Target, FlgN protein: MGAFPNAVLRIIDLLAEKRDYFALYEQASLEMLSCESDGLEEKLERRAVIIDRIDSLDAQIDEACDNQPLYCRAARAVCGRGELPEEWKPVFDCAMQIRAIAGRLPDIDLQIQMRLEQERDMAMEQIKSNNRGQNAQAAKYYSAMVGGAAPRPGRFGSA

Starting nanobody, numbered sequentially along its chain: QVQLQESGGGLVQPGGSLRLSCAASGSISSFLRMGWYRQAPGKQREQVATILDSGSTIYADSVKGRFTISRDNAKNTVYLQMNSLKPEDTAVYYCNARPRFAISSSAESWGQGTQVTVSS

Co-folded model of the target and the binder:
Amino acid sequence: MGAFPNAVLRIIDLLAEKRDYFALYEQASLEMLSCESDGLEEKLERRAVIIDRIDSLDAQIDEACDNQPLYCRAARAVCGRGELPEEWKPVFDCAMQIRAIAGRLPDIDLQIQMRLEQERDMAMEQIKSNNRGQNAQAAKYYSAMVGGAAPRPGRFGSA
Amino acid sequence: QVQLQESGGGLVQPGGSLRLSCAASGSISSFLRMGWYRQAPGKQREQVATILDSGSTIYADSVKGRFTISRDNAKNTVYLQMNSLKPEDTAVYYCNARPRFAISSSAESWGQGTQVTVSS
């Protein structure tokens, strides 16, 4: 549909969707802190799918900005809100929402890493108290858990 | 697919008012934005008013101060209050919605349109 040709609605659509995926990523991350151990793999897989969606949205946002400095700055909230035309202020506001969620993720990810290490340590202690014959199965299980798509601290935060 | 049904169009004199309604068959919380476009004969369809899930609104310059978009989430309905109508507002008005978690604009839903005619 070419009836709304200005870039603002396209960028708003992409950013609002990115915001919503960041919120889903945060929700899945928080659930990993309190869920049962057998729920961790499913939540890691869910987070990986969300990351792929965010990467796709980032590529489209970069294309939609078309190297126009004001559009790119508004989409990243790296400008003064007051210097934007009124129709661009929702772009800035959505970018600020994304930044707020992203800023919370590194602390949550650290807590997740600590939980996964605790789960691995408990599994290895169980193997040592049981016979050695079960060692390969437990190691395979916890290798799958740590191979998930946990975000890097600099991936979503300012690094 | 959510269906959108417009109503409230009609014939009105210049300076008059109309209120358009767009009822959705499902929850409008499933949309990033809803809004109104219009198309006059021989012209391209143009954005008139948009309301975002945040409540923020975006209006075409030609309707600012005269038109107001609003929504009622409980009724799954979006409204366009059109005041101080002019002959150049004559067009078919279309309701539009963009769903959450859609990467392509082809996922947008459109109503069938309602005619607004401003004539003495």
């Amino acid at each position: 549909m070419g009836a709304f040709p200005n870039a603002v609605l396209r960028i708003i659509d992409l950013l609002a969707e990115k915001r919503d995926y960041f919120a889903l990523y945060e929700q899945a991350s928080l659930e990993m802190l309190s869920c049962e151990s057998d729920g961790l793999e499913e939540k890691l897989e869910r987070r990986a799918v969300i990351i792929d969606r965010i990467d796709s949205l980032d590529a489209q946002i970069d294309e939609a900005c078309d190297n126009q400095p004001l559009y790119c700055r508004a989409a990243r909230a790296v400008c003064g809100r007051g210097e934007l035309p009124e129709e661009w202020k929702p772009v800035f506001d959505c970018a600020m929402q994304i930044r707020a969620i992203a800023g919370r993720l590194p602390d949550i990810d650290l807590q997740i890493q600590m939980r996964l290490e605790q789960e691995r340590d408990m599994a290895m202690e169980q193997i040592k108290s049981n016979n050695r014959g079960q060692n390969a199965q437990a190691a395979k299980y916890y290798s799958a858990m740590v191979g998930g798509a946990a975000p890097r601290p600099g991936r979503f935060g300012s690094a | 697919q959510v269906q959108l049904q417009e109503s409230g169009g009609g014939l009105v004199q210049p300076g008059g008012s109309l209120r358009l309604s767009c009822a959705a068959s499902g929850s409008i919380s499933s949309f990033l934005r809803m809004g109104w476009y219009r198309q006059a004969p021989g012209k391209q369809r143009e954005q008139v008013a948009t309301i975002l899930d945040s409540g923020s609104t975006i209006y075409a310059d030609s309707v600012k101060g005269r038109f107001t978009i609003s929504r009622d989430n409980a009724k799954n309905t979006v409204y366009l209050q059109m005041n101080s109508l002019k002959p150049e507002d004559t067009a078919v008005y279309y309701c539009n919605a963009r769903p959450r978690f859609a990467i392509s604009s082809s996922a947008e839903s459109w109503g069938q349109g309602t005619q607004v005619t401003v004539s003495s």

All structures and binding effects described here are computed predictions, and none was measured.

## Round 1: position 102

Changing alanine 102 to isoleucine in the binder's CDR3 was predicted to be tolerated, without a gain, so the starting design remained the running best. Alanine only grazed target Glu17, whereas isoleucine reached target Asp20 and Leu24. The added contact brought no evident benefit.

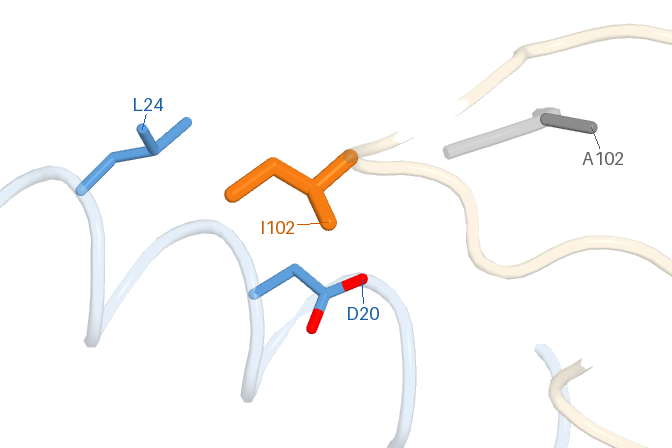
Alanine 102 to isoleucine, with the old binder laid onto the new pose, the old side chain gray, the new one orange and target Asp20 and Leu24 blue. Throughout, dashed lines are the polar contacts of just the one model drawn; a bond that most other predictions lack is treated as absent in the text.

## Round 2: position 52

Leucine 52 to aspartate, in CDR2, was predicted to be severely damaging. Leucine had rested against target Ile12 and Pro90, and the variant could not be placed reliably. A charged carboxylate probably suited this nonpolar patch poorly, since it would shed water without gaining a partner.

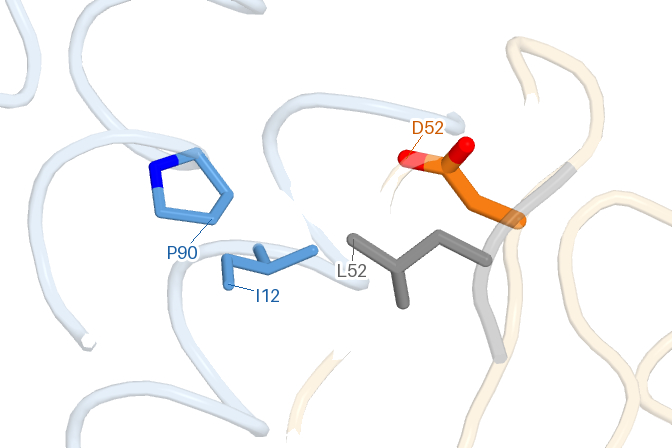
Leucine 52 to aspartate, with target Ile12 and Pro90.

## Round 3: position 33

Predicted affinity was far lower after arginine 33 to asparagine in CDR1. Arginine had lain against target Leu9 and formed a salt bridge with target Asp13. No dependable binding arrangement emerged for the variant, plausibly because asparagine lacks both the reach and the charge.

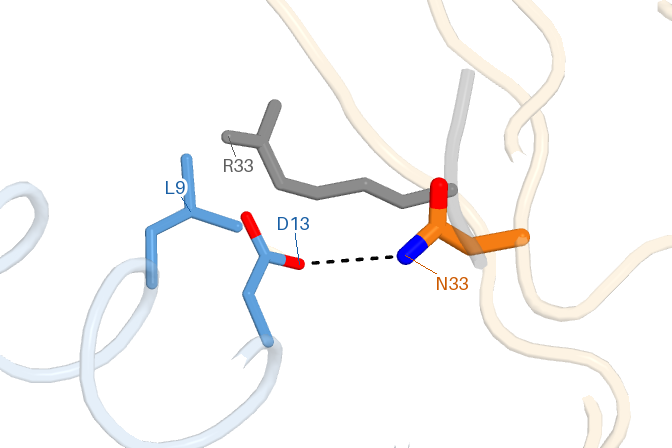
Arginine 33 to asparagine, with target Leu9 and Asp13.

## Round 4: position 98

In CDR3, arginine 98 to aspartate was predicted to diminish binding sharply. The arginine had formed salt bridges with target Asp13 and Glu17. The variant's placement was uncertain, but an acid facing those acids would probably have turned attraction into repulsion.

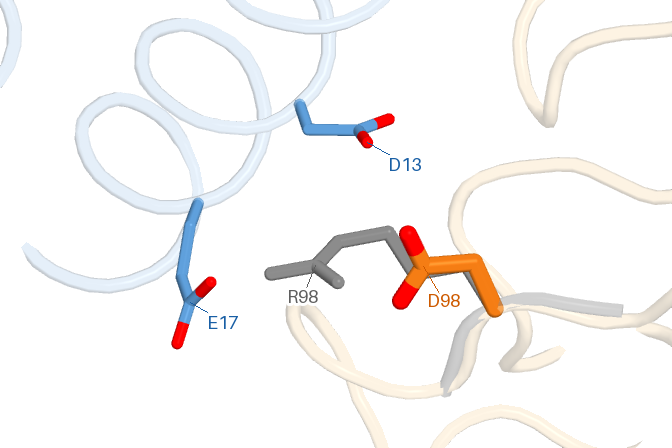
Arginine 98 to aspartate, with the variant laid onto the earlier pose beside target Asp13 and Glu17.

## Round 5: position 54

Serine 54 to asparagine, in CDR2, was predicted to boost binding, and this design became the running best. Serine had made no lasting contact, while asparagine lay against target Gln97 and hydrogen-bonded to it. The longer amide apparently spanned a gap that the hydroxyl could not.

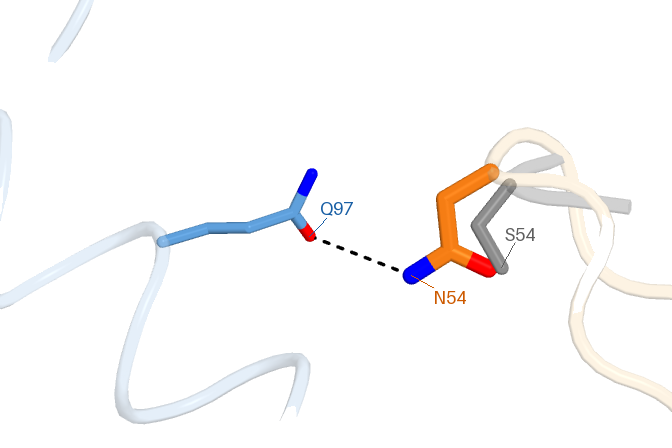
Serine 54 to asparagine, with target Gln97.

## Round 6: positions 100 and 102

Together, arginine 100 to glycine and alanine 102 to phenylalanine in CDR3 were predicted to be damaging. Glycine gave up the salt bridge to target Asp20. Phenylalanine met target Asp20 and Leu24 but lacked the backbone hydrogen bond that alanine made to target Glu17 in the running best. Binder Phe101 also moved from target Asp20 and Tyr21 to Glu17. Neither edit could be blamed alone.

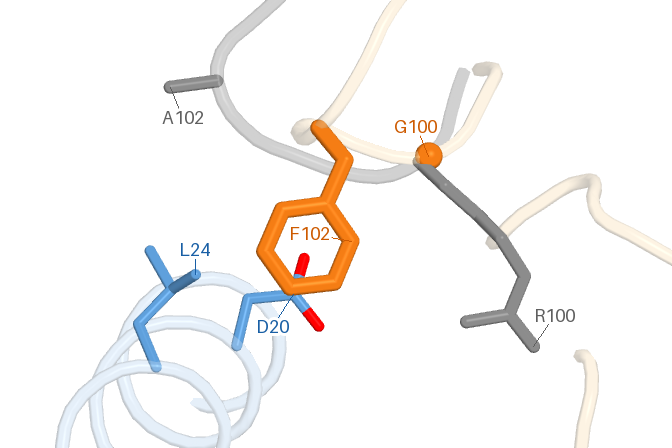
Arginine 100 to glycine and alanine 102 to phenylalanine, with the old binder laid onto the new pose beside target Asp20 and Leu24.

## Round 7: position 33

Arginine 33 to asparagine, now made in the design carrying Asn54, was predicted to diminish binding. A hydrogen bond replaced the salt bridge to target Asp13, suggesting that a neutral partner was an inadequate substitute. Farther away, binder Asn54 lost its hydrogen bond to target Gln97, and binder Ile58 parted from target Pro90.

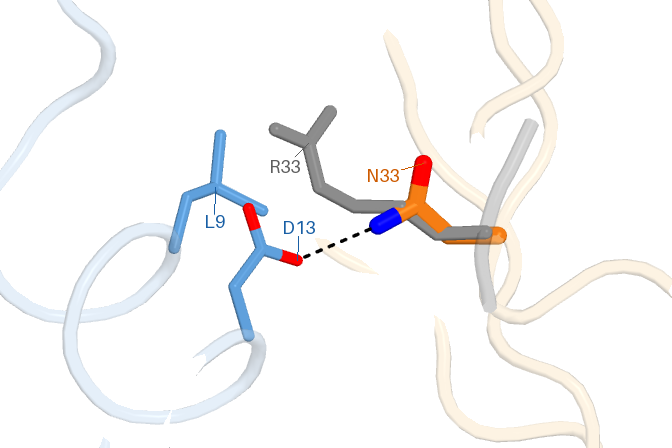
Arginine 33 to asparagine, beside target Leu9 and Asp13.

## Round 8: positions 53 and 98

With aspartate 53 to leucine in CDR2 and arginine 98 to lysine in CDR3, predicted affinity was lower. Leucine lost the salt bridge to target Arg19, and lysine touched target Asp13 without keeping arginine's salt bridge. The binder shifted, bringing its Ile103 against target Asp20 and Tyr21 and breaking the hydrogen bond to target Gln97. Either lost charge pair could have contributed.

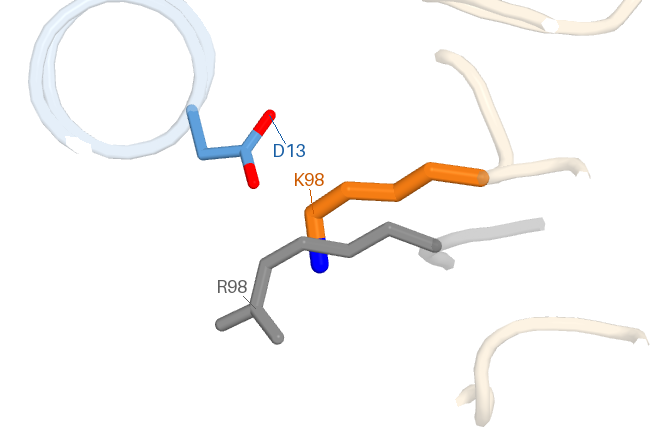
Arginine 98 to lysine, with target Asp13.

## Round 9: position 102

Alanine 102 to arginine was predicted to be damaging. The backbone hydrogen bond to target Glu17 disappeared, and arginine found no stable partner. Binder Thr50 also lost touch with target Leu9. Since isoleucine had been tolerated here earlier, arginine's length or charge may have unsettled the loop.

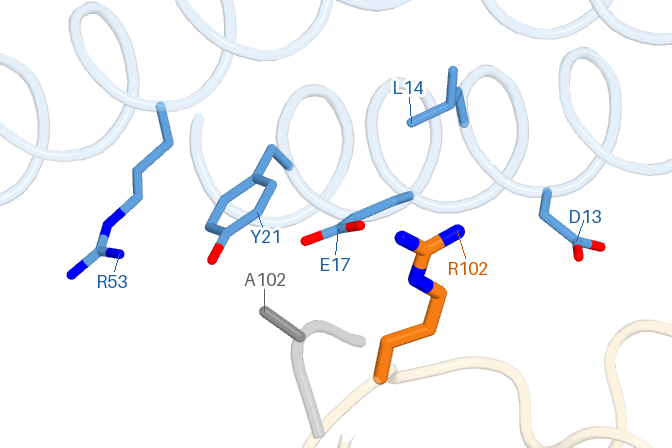
Alanine 102 to arginine, with target Asp13, Leu14, Glu17, Tyr21 and Arg53.

## Round 10: positions 32 and 58

Leucine 32 to asparagine in CDR1, paired with isoleucine 58 to leucine in CDR2, was predicted to be advantageous, and both edits joined Asn54 in the running best. Position 32 stayed against target Ala16. Where isoleucine had touched only target Pro90, leucine nestled among target Phe4, Ile12, Glu87 and Pro90. Binder Arg33 gained contact with target Leu9 as binder Thr50 lost it. Leucine's different branching may have fitted this largely nonpolar patch better, although neither edit was tested alone.

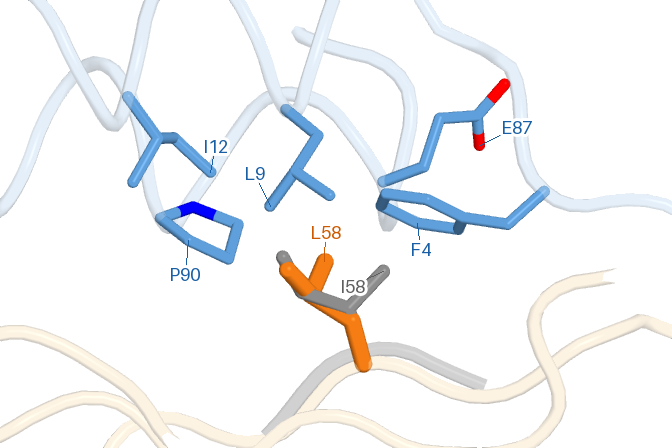
Isoleucine 58 to leucine, with target Phe4, Leu9, Ile12, Glu87 and Pro90.

## Round 11: positions 56 and 100

Serine 56 to glycine in CDR2 and arginine 100 to lysine in CDR3 left predicted affinity about level, and neither was kept. Glycine lost serine's contact with target Pro90. Lysine merely brushed target Asp20, where arginine had made a salt bridge, but the close approach to the like-charged target Arg19 also went away. These effects may have offset each other.

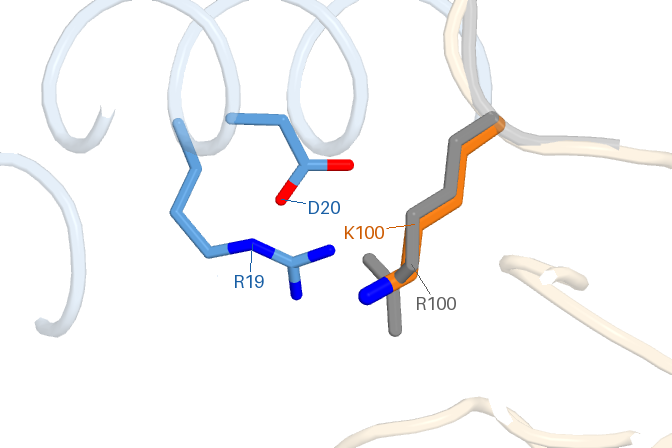
Arginine 100 to lysine, with target Arg19 and Asp20.

## Round 12: position 100

Predicted affinity was lower for arginine 100 to valine. Like lysine, valine lost the salt bridge and only skimmed target Asp20, so direct contacts did not explain the difference between them. A positive charge near this acidic stretch may have helped even without a close pairing.

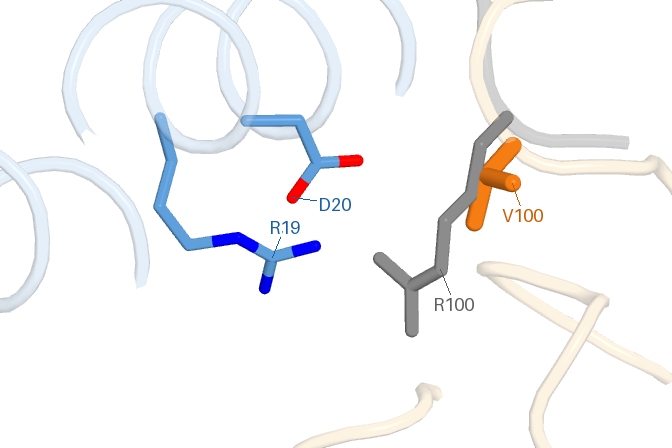
Arginine 100 to valine, with target Arg19 and Asp20.

## Round 13: positions 33 and 100

Combining arginine 33 to leucine with arginine 100 to glycine was predicted to diminish binding greatly. The edits removed the side chains that had formed salt bridges with target Asp13 and Asp20, and no reliable complex emerged. This fitted a need for positive charge along that helix, though each edit's share was unknown.

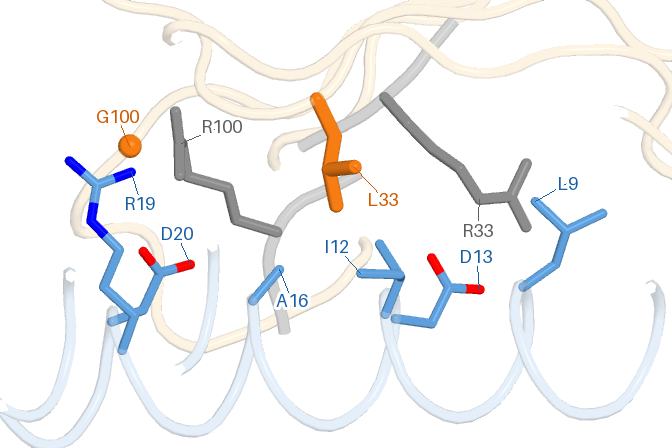
Arginine 33 to leucine and arginine 100 to glycine, with target Leu9, Ile12, Asp13, Ala16, Arg19 and Asp20.

## Round 14: position 54

Asparagine 54 to phenylalanine was predicted to be tolerated but did not displace the running best. The hydrogen bond to target Gln97 gave way to a ring lying across target Asp93, Cys94 and Gln97. Broader surface contact apparently compensated, suggesting that reaching this helix mattered more than the particular bond.

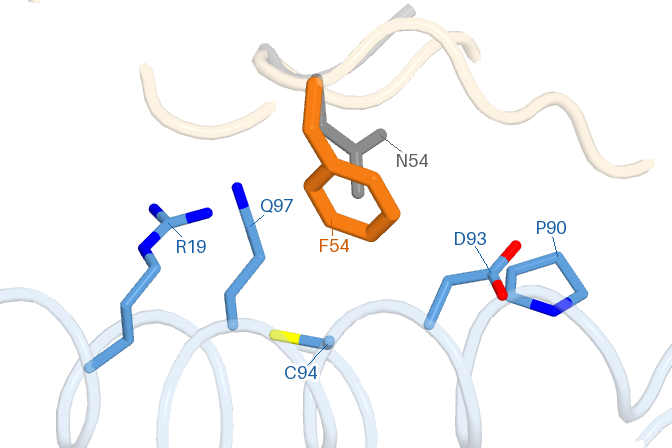
Asparagine 54 to phenylalanine, with target Arg19, Pro90, Asp93, Cys94 and Gln97.

## Round 15: position 53

After aspartate 53 to asparagine, predicted affinity was far lower. Aspartate had paired with target Arg19 despite the nearby target Asp20, whereas the similarly sized amide held no steady contact. Hydrogen bonds from binder Asn54 to target Gln97 and from binder Ala102 to target Glu17 were lost too, and new ones to target Arg19 and Asp20 did not compensate. The negative charge probably helped anchor CDR2.

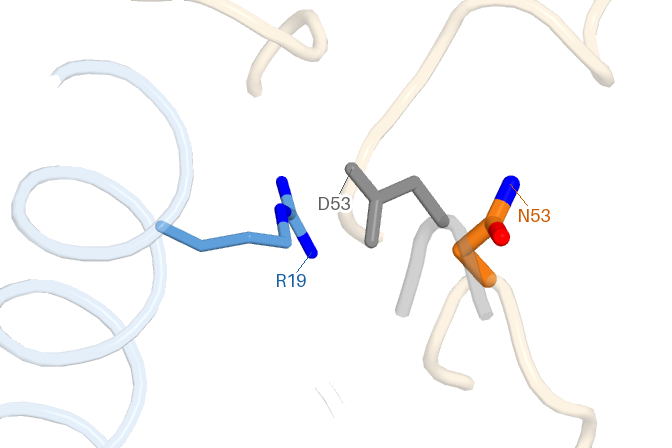
Aspartate 53 to asparagine, with target Arg19.

## Round 16: position 104

Serine 104 to lysine, in CDR3, was predicted to be roughly neutral and was not carried forward. Serine had no regular partner, while lysine reached target Arg53. Repulsion between the positive charges may have cancelled any benefit of that contact.

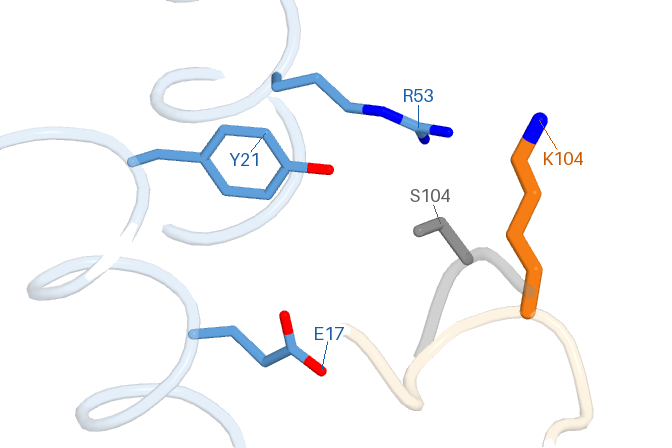
Serine 104 to lysine, with target Glu17, Tyr21 and Arg53.

## Round 17: positions 58 and 103

Leucine 58 to proline in CDR2, with isoleucine 103 to leucine in CDR3, was predicted to be highly damaging. Proline touched target Leu9 and Ile12 but gave up Phe4, Glu87 and Pro90. Binder Ile103 had sat against target Leu14, Glu17 and Leu57, with a backbone hydrogen bond to Glu17; its replacement moved to target Tyr21 and Leu24 as the binder shifted. Proline's backbone constraint or the altered branching at 103 could have been responsible.

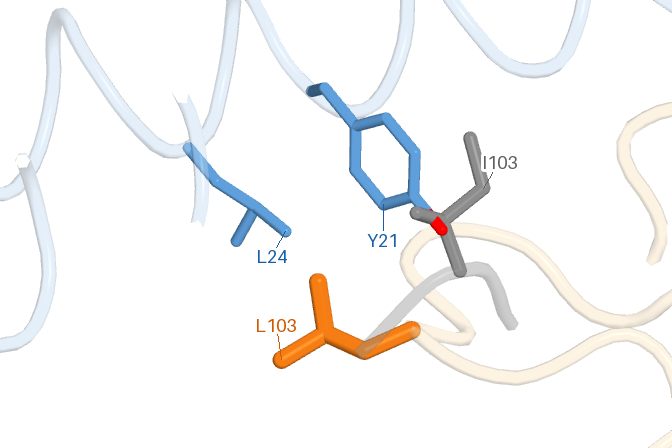
Isoleucine 103 to leucine, with the old binder laid onto the new pose beside target Tyr21 and Leu24.

## The overall best and what FlgN favored

The round 10 design was the overall best, with far higher predicted affinity than the start. It carried leucine 32 to asparagine, serine 54 to asparagine and isoleucine 58 to leucine.

Final nanobody: QVQLQESGGGLVQPGGSLRLSCAASGSISSFNRMGWYRQAPGKQREQVATILDNGSTLYADSVKGRFTISRDNAKNTVYLQMNSLKPEDTAVYYCNARPRFAISSSAESWGQGTQVTVSS

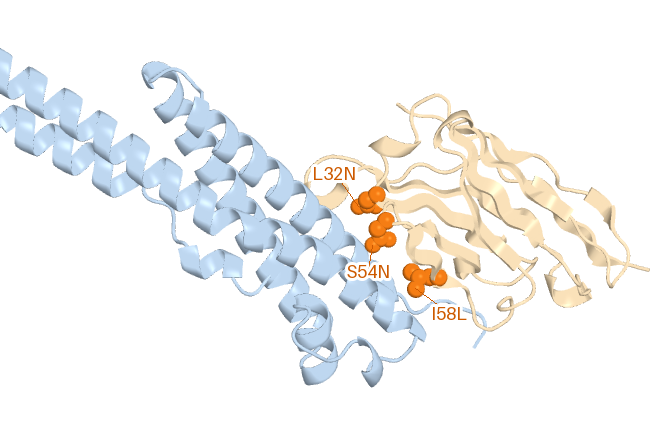
The whole final complex, with the target pale blue, the binder pale orange and side chains that differ from the start as orange spheres.

The predictions favored matching the charges along the target helix that runs through Asp13 and Asp20. That meant binder arginines at 33 and 98 facing target Asp13, an aspartate at 53 facing target Arg19, and arginine or lysine at 100 near target Asp20.

Beside these, they favored nonpolar side chains, with binder Leu52 against target Ile12 and binder Leu58 in the patch around target Phe4, Ile12 and Pro90. Binder position 54 did best when long enough to reach target Gln97, as either asparagine or phenylalanine. In CDR3, the favored design kept Phe101 against target Tyr21 and Leu24, and the backbones of Ala102 and Ile103 bonded to target Glu17.

The predictions argued against neutralizing or reversing the paired charges, putting an acid at binder position 52 or arginine at 102, and combining proline at 58 with leucine at 103. Extra contact alone, as with isoleucine at 102 or lysine at 104, was not enough to raise predicted affinity.